# Mutations in a minibinder against a Bacteroidota aspartyl protease

The target is an aspartyl protease from Bacteroidota.

Target sequence: MGMIYAEIELKNYEDLMFVKRNMIGQEEVRQMRVNMLVDSGSYYLVINENIQAILQLPVLRKERFRLANDSAEEHAIVGPVQVKFGEKTASCDAILLPGDCEPLLGAIPMEALDVLIHPQRQELILNPELRKGRYI

Starting binder: DGELEELEEEFFDLGREFFRMLRRAGIEEYRDEGFAELYQEIMREIYEAFRYSDEGDPEGLREAVRDLREAMKKLEEFLEERRRRQ

The two are predicted to dock like this:
Amino acid sequence: MGMIYAEIELKNYEDLMFVKRNMIGQEEVRQMRVNMLVDSGSYYLVINENIQAILQLPVLRKERFRLANDSAEEHAIVGPVQVKFGEKTASCDAILLPGDCEPLLGAIPMEALDVLIHPQRQELILNPELRKGRYI
Amino acid sequence: DGELEELEEEFFDLGREFFRMLRRAGIEEYRDEGFAELYQEIMREIYEAFRYSDEGDPEGLREAVRDLREAMKKLEEFLEERRRRQ
């Protein structure tokens, strides 16, 4: 089984809110497409400093994480971030890791997007829609 | 109501000004805890102003706009002080 990557569109959520309220134009939304490692064994959305330089997400809090050498490091939690895969969007927070660490799409954003890993094709896919409702 | 419309216009102008201020901030500012606190204070006031505007409540909106202006002044002073220390 090889590594699974997916192209995820990331947008600064508060920029989108300001577009909706006509305070800024659509071209002012800070955003990028990122080829993310799909890792359902990880919990969070993870971004690096190169991504943050473009998105400029606000720091929401700092959290402590245990490292392999049994020490702890403090990392910023930034967001909200709009994540998009295909037609699906969701919002979540992200862990900002230093340098050019590989960006990860963990279980929380995967569940929010309602996406699956296709077992034979080894790729991220949208969960098939089972019905459409007029009321929605 | 003319007062609600004037307050809403003032609010939208402040929101646009806030985003112009943010364009001058970079990754160093976004790492700074003081900047983060001011950013969150401003966003709280912006969300309150949205709520009062949506409710059509000019008294609430006036208070939110006043508080937003005060918070934005703090951010402007913060950014000016950082530039002078260079």

All structures and effects on binding described here are computational predictions, and none has been measured.

Step 1. F12R+Y39F is predicted to be deleterious relative to the starting binder, which serves as the reference until a variant improves on it. Binder Arg12 keeps the contact that Phe12 makes with target Met23 and also reaches Asn22. Binder Phe39 still lies against target Pro58 but lacks the hydroxyl that hydrogen-bonds to Glu14. That lost bond is a plausible cost, though the two mutations are not separated.

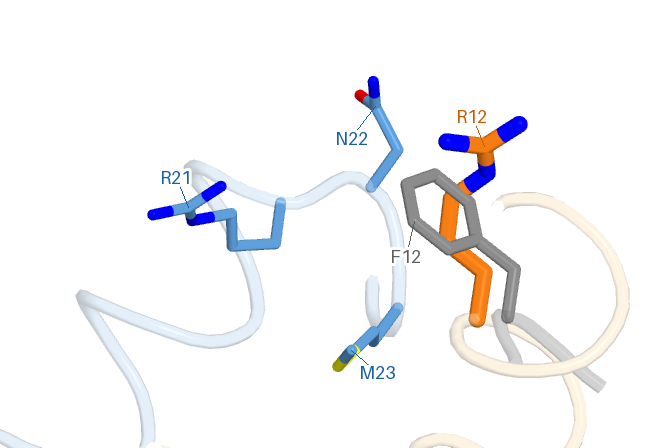
F12R, with the old side chain in gray, the new one in orange and target Arg21, Asn22 and Met23 in blue. Throughout, dashed lines are the polar contacts of just the one model drawn; the discussion ignores those that don't recur across predictions.

Step 2. For R16M+M43N, the predicted effect is deleterious. In the reference, binder Arg16 rests on target Met23, and binder Met43 on target Glu14 and Phe18. The variant cannot be placed reliably on the target, so its contacts are unknown. A short, polar asparagine may cover the target's aromatic ring less well than methionine does.

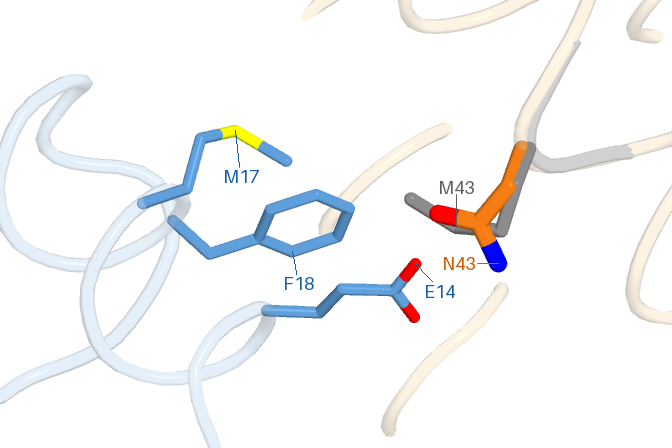
M43N laid onto the reference pose, near target Glu14, Met17 and Phe18.

Step 3. F50L is predicted to be deleterious. Phe50, on the binder's third helix, spans target Met17, Arg21 and Met23, whereas the leucine variant has no dependable pose. Leucine is also hydrophobic, which suggests that the broad, flat ring is what suits these long, flexible target side chains.

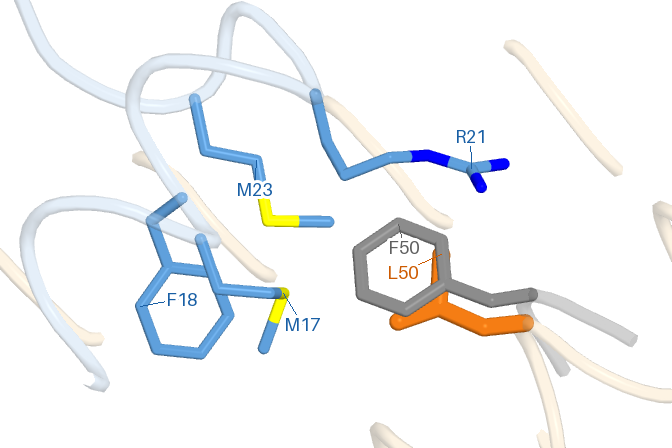
F50L beside target Met17, Phe18, Arg21 and Met23.

Step 4. R31Q+Y47V is predicted to be neutral, and the reference stays. The salt bridge from binder Arg31 to target Glu49 gives way to a contact between Gln31 and target Leu96. Binder Tyr47 lies against target Met17, while the shorter Val47 finds no consistent partner. Either the old contacts contribute little or the changes offset each other.

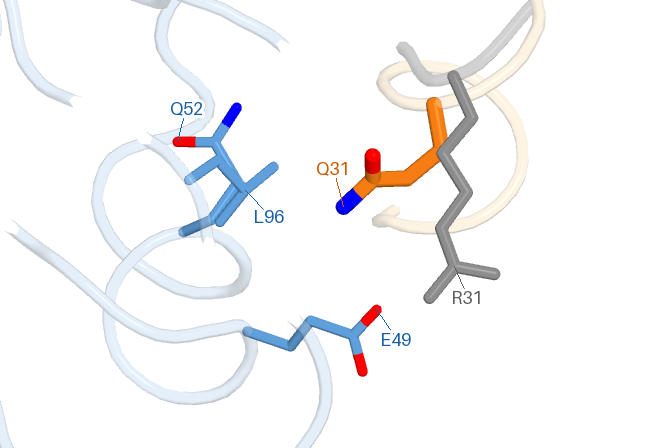
R31Q with target Glu49, Gln52 and Leu96.

Step 5. The prediction for Y30F+F50A is deleterious. Binder Phe30 keeps the tyrosine's contact with target Gln56 but loses Leu57. Binder Ala50 only grazes target Arg21, giving up Met17 and Met23. Removing the ring at position 50 is a likely cost given step 3, although Y30F may contribute.

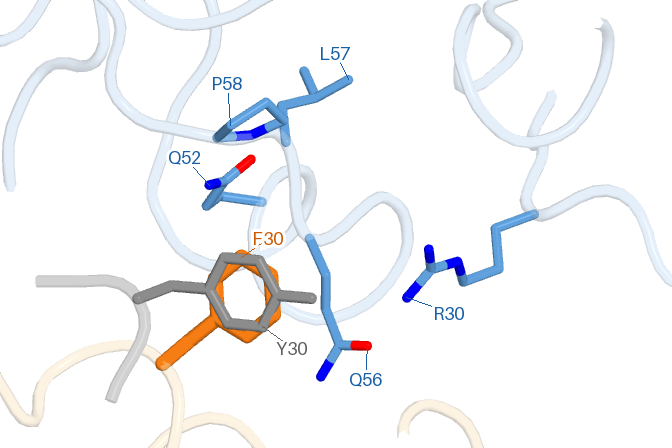
Y30F among target Arg30, Gln52, Gln56, Leu57 and Pro58.

Step 6. R16D+G26A is predicted to be strongly deleterious. In the reference, binder Arg16 leans on target Met23, and Gly26, in a binder loop, just brushes target Gln56. No reliable complex emerges for the variant. Aspartate shortens the side chain and reverses its charge, while alanine restricts the loop's backbone, so either could be responsible.

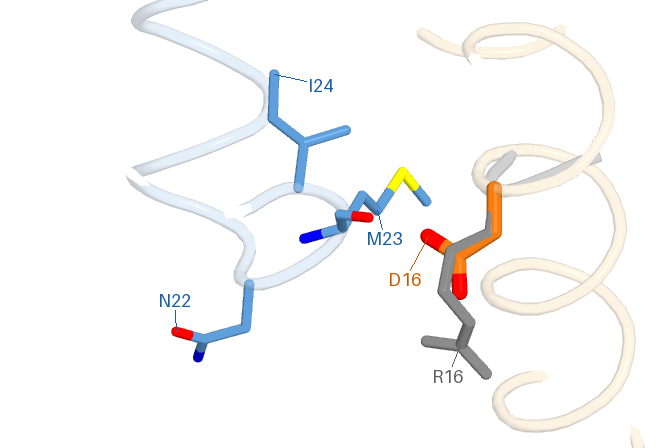
R16D laid onto the reference pose, near target Asn22, Met23 and Ile24.

Step 7. A strongly deleterious effect is predicted for F11R. Phe11, on the binder's first helix, sits against target Met23, and with arginine there the binder has no well-defined placement. Phe11, Phe12 and Phe50 of the binder all touch this methionine, and a charged group probably disrupts that nonpolar cluster.

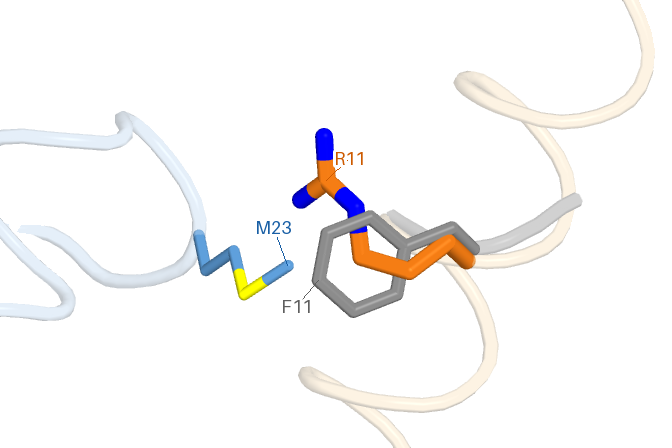
F11R next to target Met23.

Step 8. D54E is predicted to be deleterious. Binder Asp54 and its replacement Glu54 both form a salt bridge with target Arg21, so the contacts do not explain the result. The extra methylene may make the same pairing harder to hold in place.

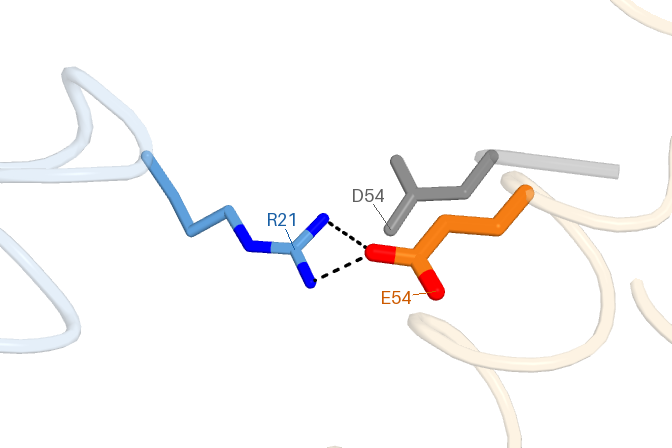
D54E next to target Arg21.

Step 9. A36I is predicted to be beneficial and becomes the reference. Ala36, on the binder's third helix, scarcely reaches target Val59, while Ile36 packs against it. The larger branched side chain appears to fill spare room with a good hydrophobic match for valine.

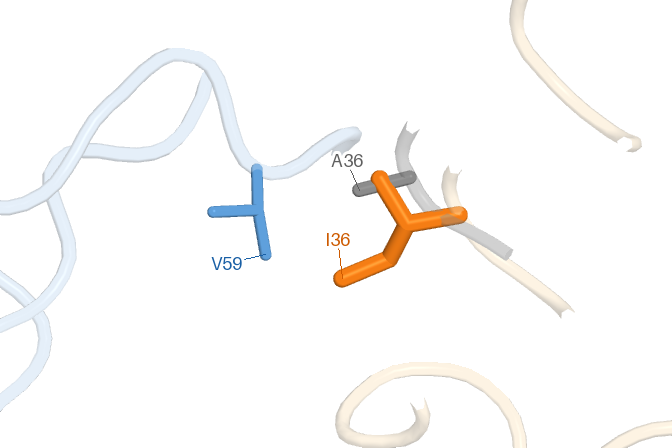
A36I next to target Val59.

Step 10. Against the new reference, F19Y+F50L is predicted to be strongly deleterious. Binder Phe19 nestles among target Asp15, Phe18, Ile24 and Glu28, and binder Phe50 covers target Arg21 and Met23. The variant's placement is uncertain. Since F50L is already unfavorable in step 3, little can be concluded about tyrosine at position 19.

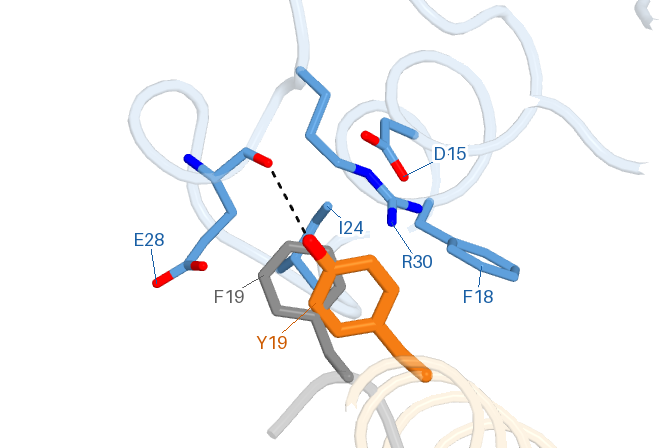
F19Y among target Asp15, Phe18, Ile24, Glu28 and Arg30.

Step 11. For G26M+F50L, the prediction is strongly deleterious. A long side chain replaces binder Gly26 at the edge of target Gln56, and the ring over target Arg21 and Met23 is removed. No trustworthy pose results, and the loop mutation's share of the loss is unknown.

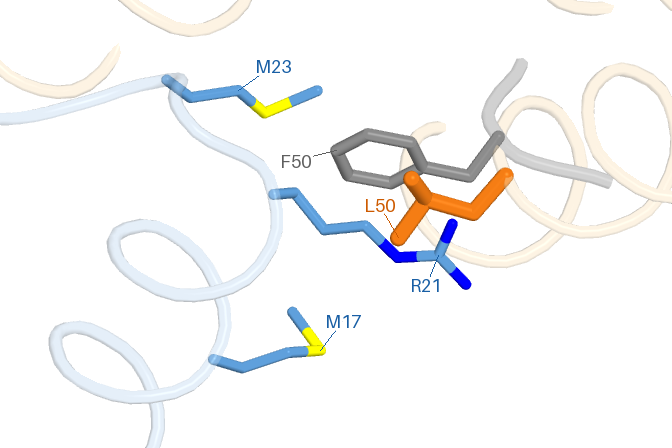
F50L beside target Met17, Arg21 and Met23.

Step 12. F50L alone, now on the Ile36 background, is predicted to be strongly deleterious. Without Phe50 against target Arg21 and Met23, the binder again lacks a settled position. This mutation could account for steps 10 and 11 by itself, so neither shows that F19Y or G26M is harmful.

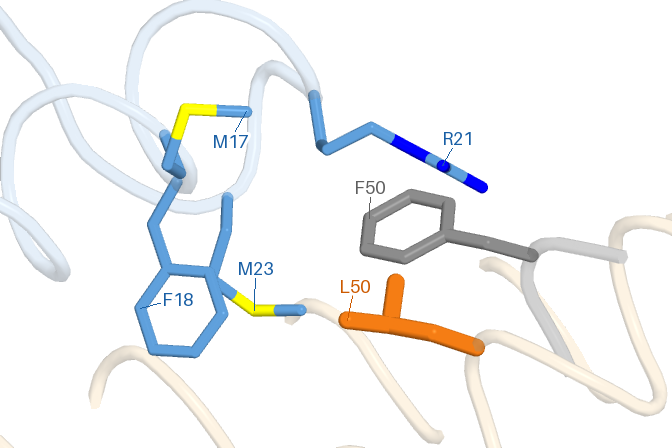
F50L with target Met17, Phe18, Arg21 and Met23.

Step 13. M43F is predicted to be strongly deleterious. Binder Met43 lies against target Phe18, and the phenylalanine variant cannot be positioned with confidence. A flexible methionine can presumably bend to fit a space that a rigid ring overcrowds.

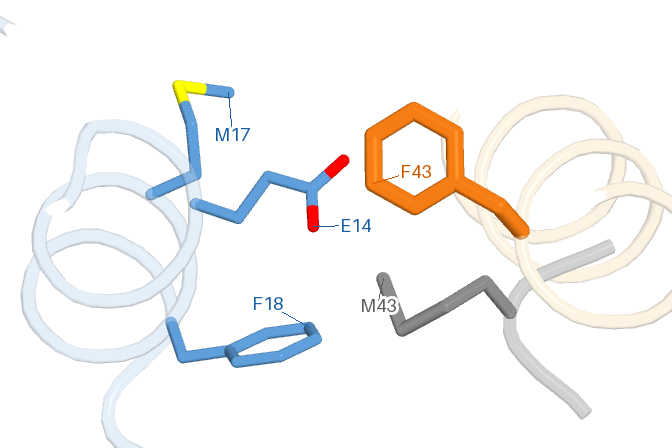
M43F near target Glu14, Met17 and Phe18.

Step 14. F12I+R23V is predicted to be strongly beneficial, and both mutations join Ile36 in the reference. Binder Ile12 keeps the contact with target Met23 but drops Asn22. Binder Val23 gives up the arginine's salt bridge to target Glu28 and packs against target Arg30.

Elsewhere, binder Leu22 gains a backbone hydrogen bond to target Gln56, binder Tyr30 picks up target Leu57, and binder Ile46 loses target Phe18. The smaller side chains may let the first helix seat better, and valine removes a positive charge near target Arg30. Neither mutation is tested alone, so the gain belongs to the pair.

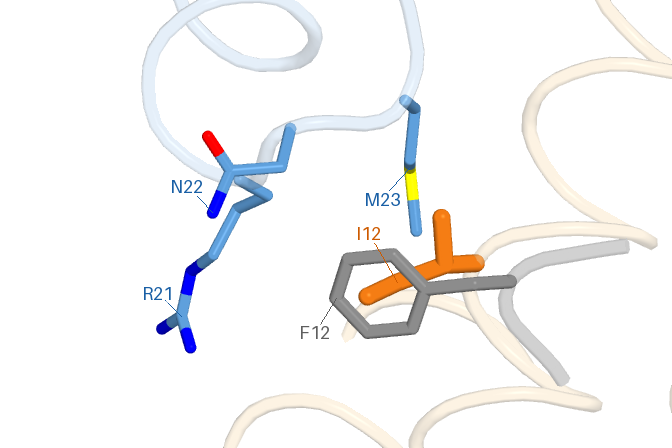
F12I beside target Arg21, Asn22 and Met23.

Step 15. The predicted effect of R16I+A25H is strongly deleterious. In the reference, binder Arg16 hydrogen-bonds to the backbone of target Met23, and the backbone of binder Ala25 bonds to target Gln56. The variant yields no reliable arrangement. An isoleucine side chain cannot make the first bond, and a bulky histidine might distort the loop that makes the second.

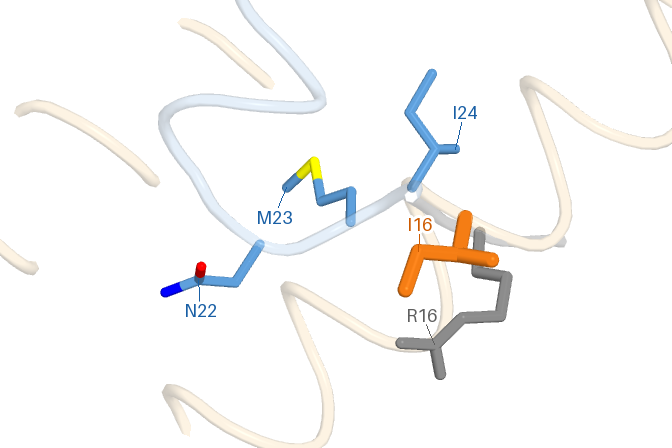
R16I laid onto the reference pose, near target Asn22, Met23 and Ile24.

Step 16. F19N is predicted to be strongly deleterious. Binder Phe19 touches target Asp15, Phe18, Ile24, Glu28 and Arg30, of which Asn19 retains only Ile24. The bond from binder Leu22 to target Gln56 also disappears, as does the packing of binder Val23 on target Arg30. A new bond from binder Arg16 to the backbone of target Asn22 does not compensate. Asparagine seems too small to fill this site.

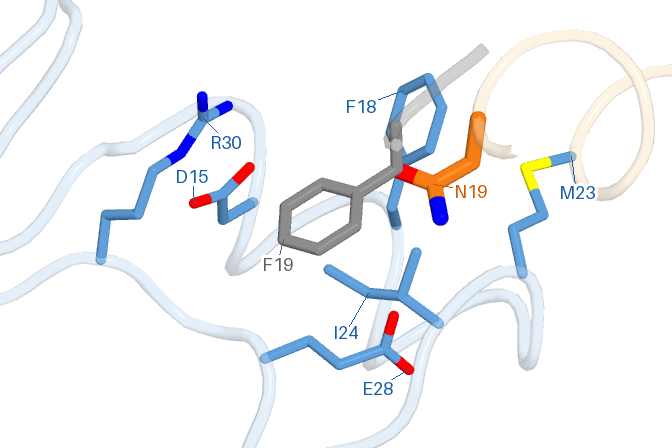
F19N among target Asp15, Phe18, Met23, Ile24, Glu28 and Arg30.

Step 17. A deleterious effect is predicted for Y39Q+M43G. Binder Gln39 still meets target Pro58 but loses the tyrosine's hydrogen bond to Glu14, and binder Gly43 has no side chain to lay against target Glu14 and Phe18. Binder Gln40 gains a bond to the backbone of target Val59, while binder Tyr30 loses target Leu57. Thinner coverage around the target's Glu14 and Phe18 is the likely cost.

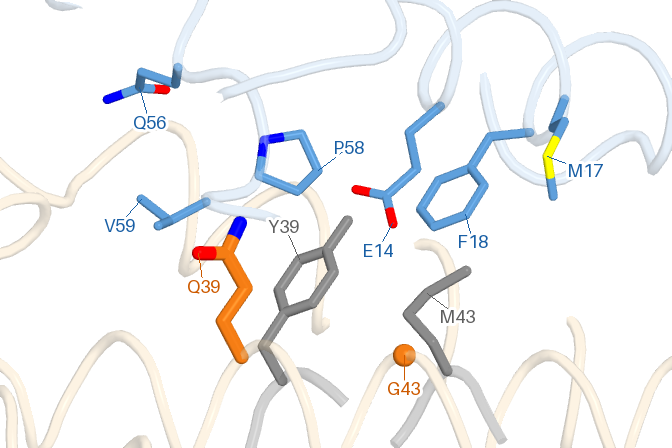
Y39Q+M43G with target Glu14, Met17, Phe18, Gln56, Pro58 and Val59.

Step 18. F19W+Y30W is predicted to be deleterious. Binder Trp19 hydrogen-bonds to target Asp15 and keeps Phe18, Ile24 and Glu28, but no longer touches Arg30. Binder Trp30 lies on target Pro58 and Val59, abandoning the tyrosine's hydrogen bond to target Arg30 and its packing on Gln56 and Leu57. Binder Leu22 and Val23 lose the same contacts as in step 16, suggesting that the larger rings displace this end of the first helix.

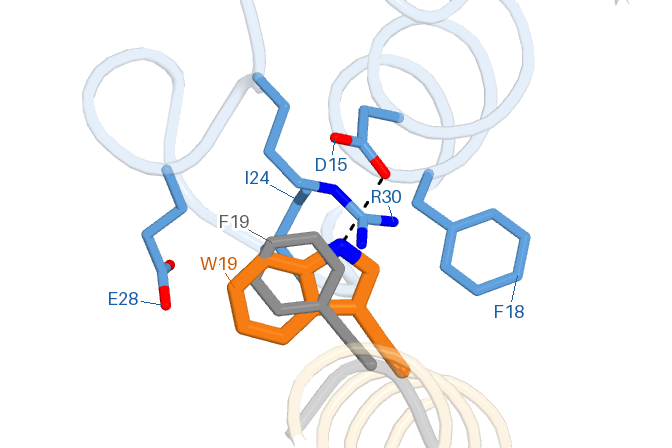
F19W among target Asp15, Phe18, Ile24, Glu28 and Arg30.

Step 19. F19H+I27P is predicted to be beneficial, and both mutations are kept. Binder His19 preserves the packing on target Phe18, Ile24 and Glu28, loses Arg30, and adds hydrogen bonds to Asp15 and the Glu28 backbone. Pro27, at the start of the binder's second helix, gives up the isoleucine's contacts with target Glu49 and Gln52, and binder Tyr30 loses target Leu57. A compact polar ring plausibly suits this partly acidic, partly hydrophobic site, and proline often fits the first turn of a helix. Their separate contributions are unknown.

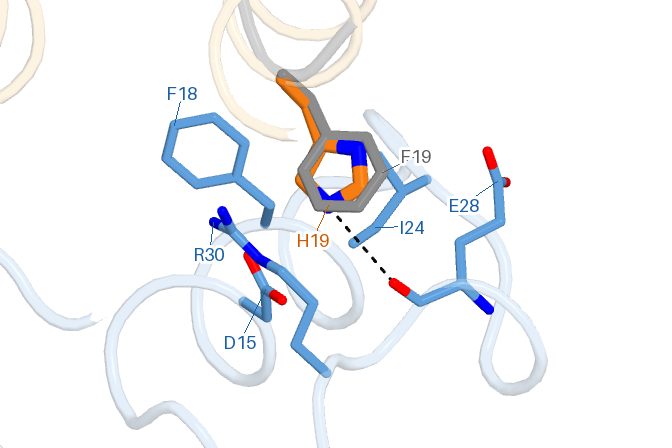
F19H among target Asp15, Phe18, Ile24, Glu28 and Arg30.

The best design overall carries F12I+F19H+R23V+I27P+A36I. Its interface is modelled with confidence, and the combined mutations are predicted to be strongly beneficial relative to the start.

Final binder: DGELEELEEEFIDLGREFHRMLVRAGPEEYRDEGFIELYQEIMREIYEAFRYSDEGDPEGLREAVRDLREAMKKLEEFLEERRRRQ

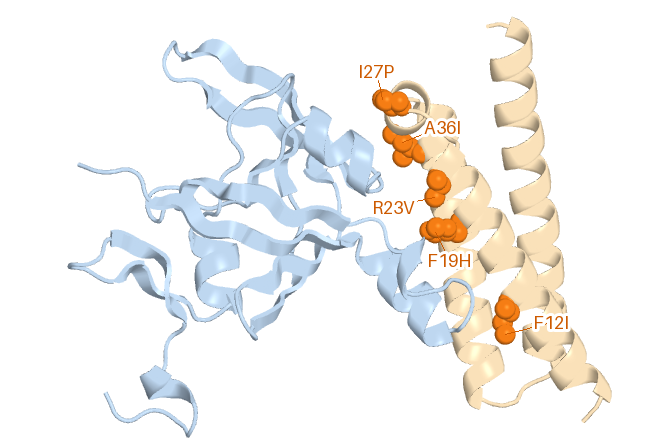
The final complex, with the target in pale blue, the binder in pale orange and the side chains that differ from the start as orange spheres.

The predictions favor a binder that covers the target's hydrophobic patch of Met17, Phe18, Met23 and Ile24 with closely fitting side chains. Single mutations give the clearest support to binder Phe11 and Phe50 around target Met23, a flexible Met43 against target Phe18, and a ring at binder position 19. Histidine, tested only together with Pro27, both fills that site and hydrogen-bonds to its polar rim. Branched hydrophobic residues are favored at binder position 36, against target Val59, and as a pair at binder positions 12 and 23.

Polar contacts surround this core in the final model. Binder Tyr39 pairs with target Glu14, binder Asp54 with target Arg21, binder Arg16 with the backbone of target Met23, and the binder backbone at positions 22, 23 and 25 with target Gln56. Not every salt bridge appears necessary, since those of binder Arg23 and Arg31 are lost in variants predicted to be beneficial and neutral, respectively.

In the binder, the predictions argue against arginine at position 11, asparagine at 19, phenylalanine at 43, loss of the ring at 50 and a longer acid at 54. Replacing Arg16, Gly26, Tyr30 or Tyr39 also calls for caution, although that evidence comes only from paired mutations.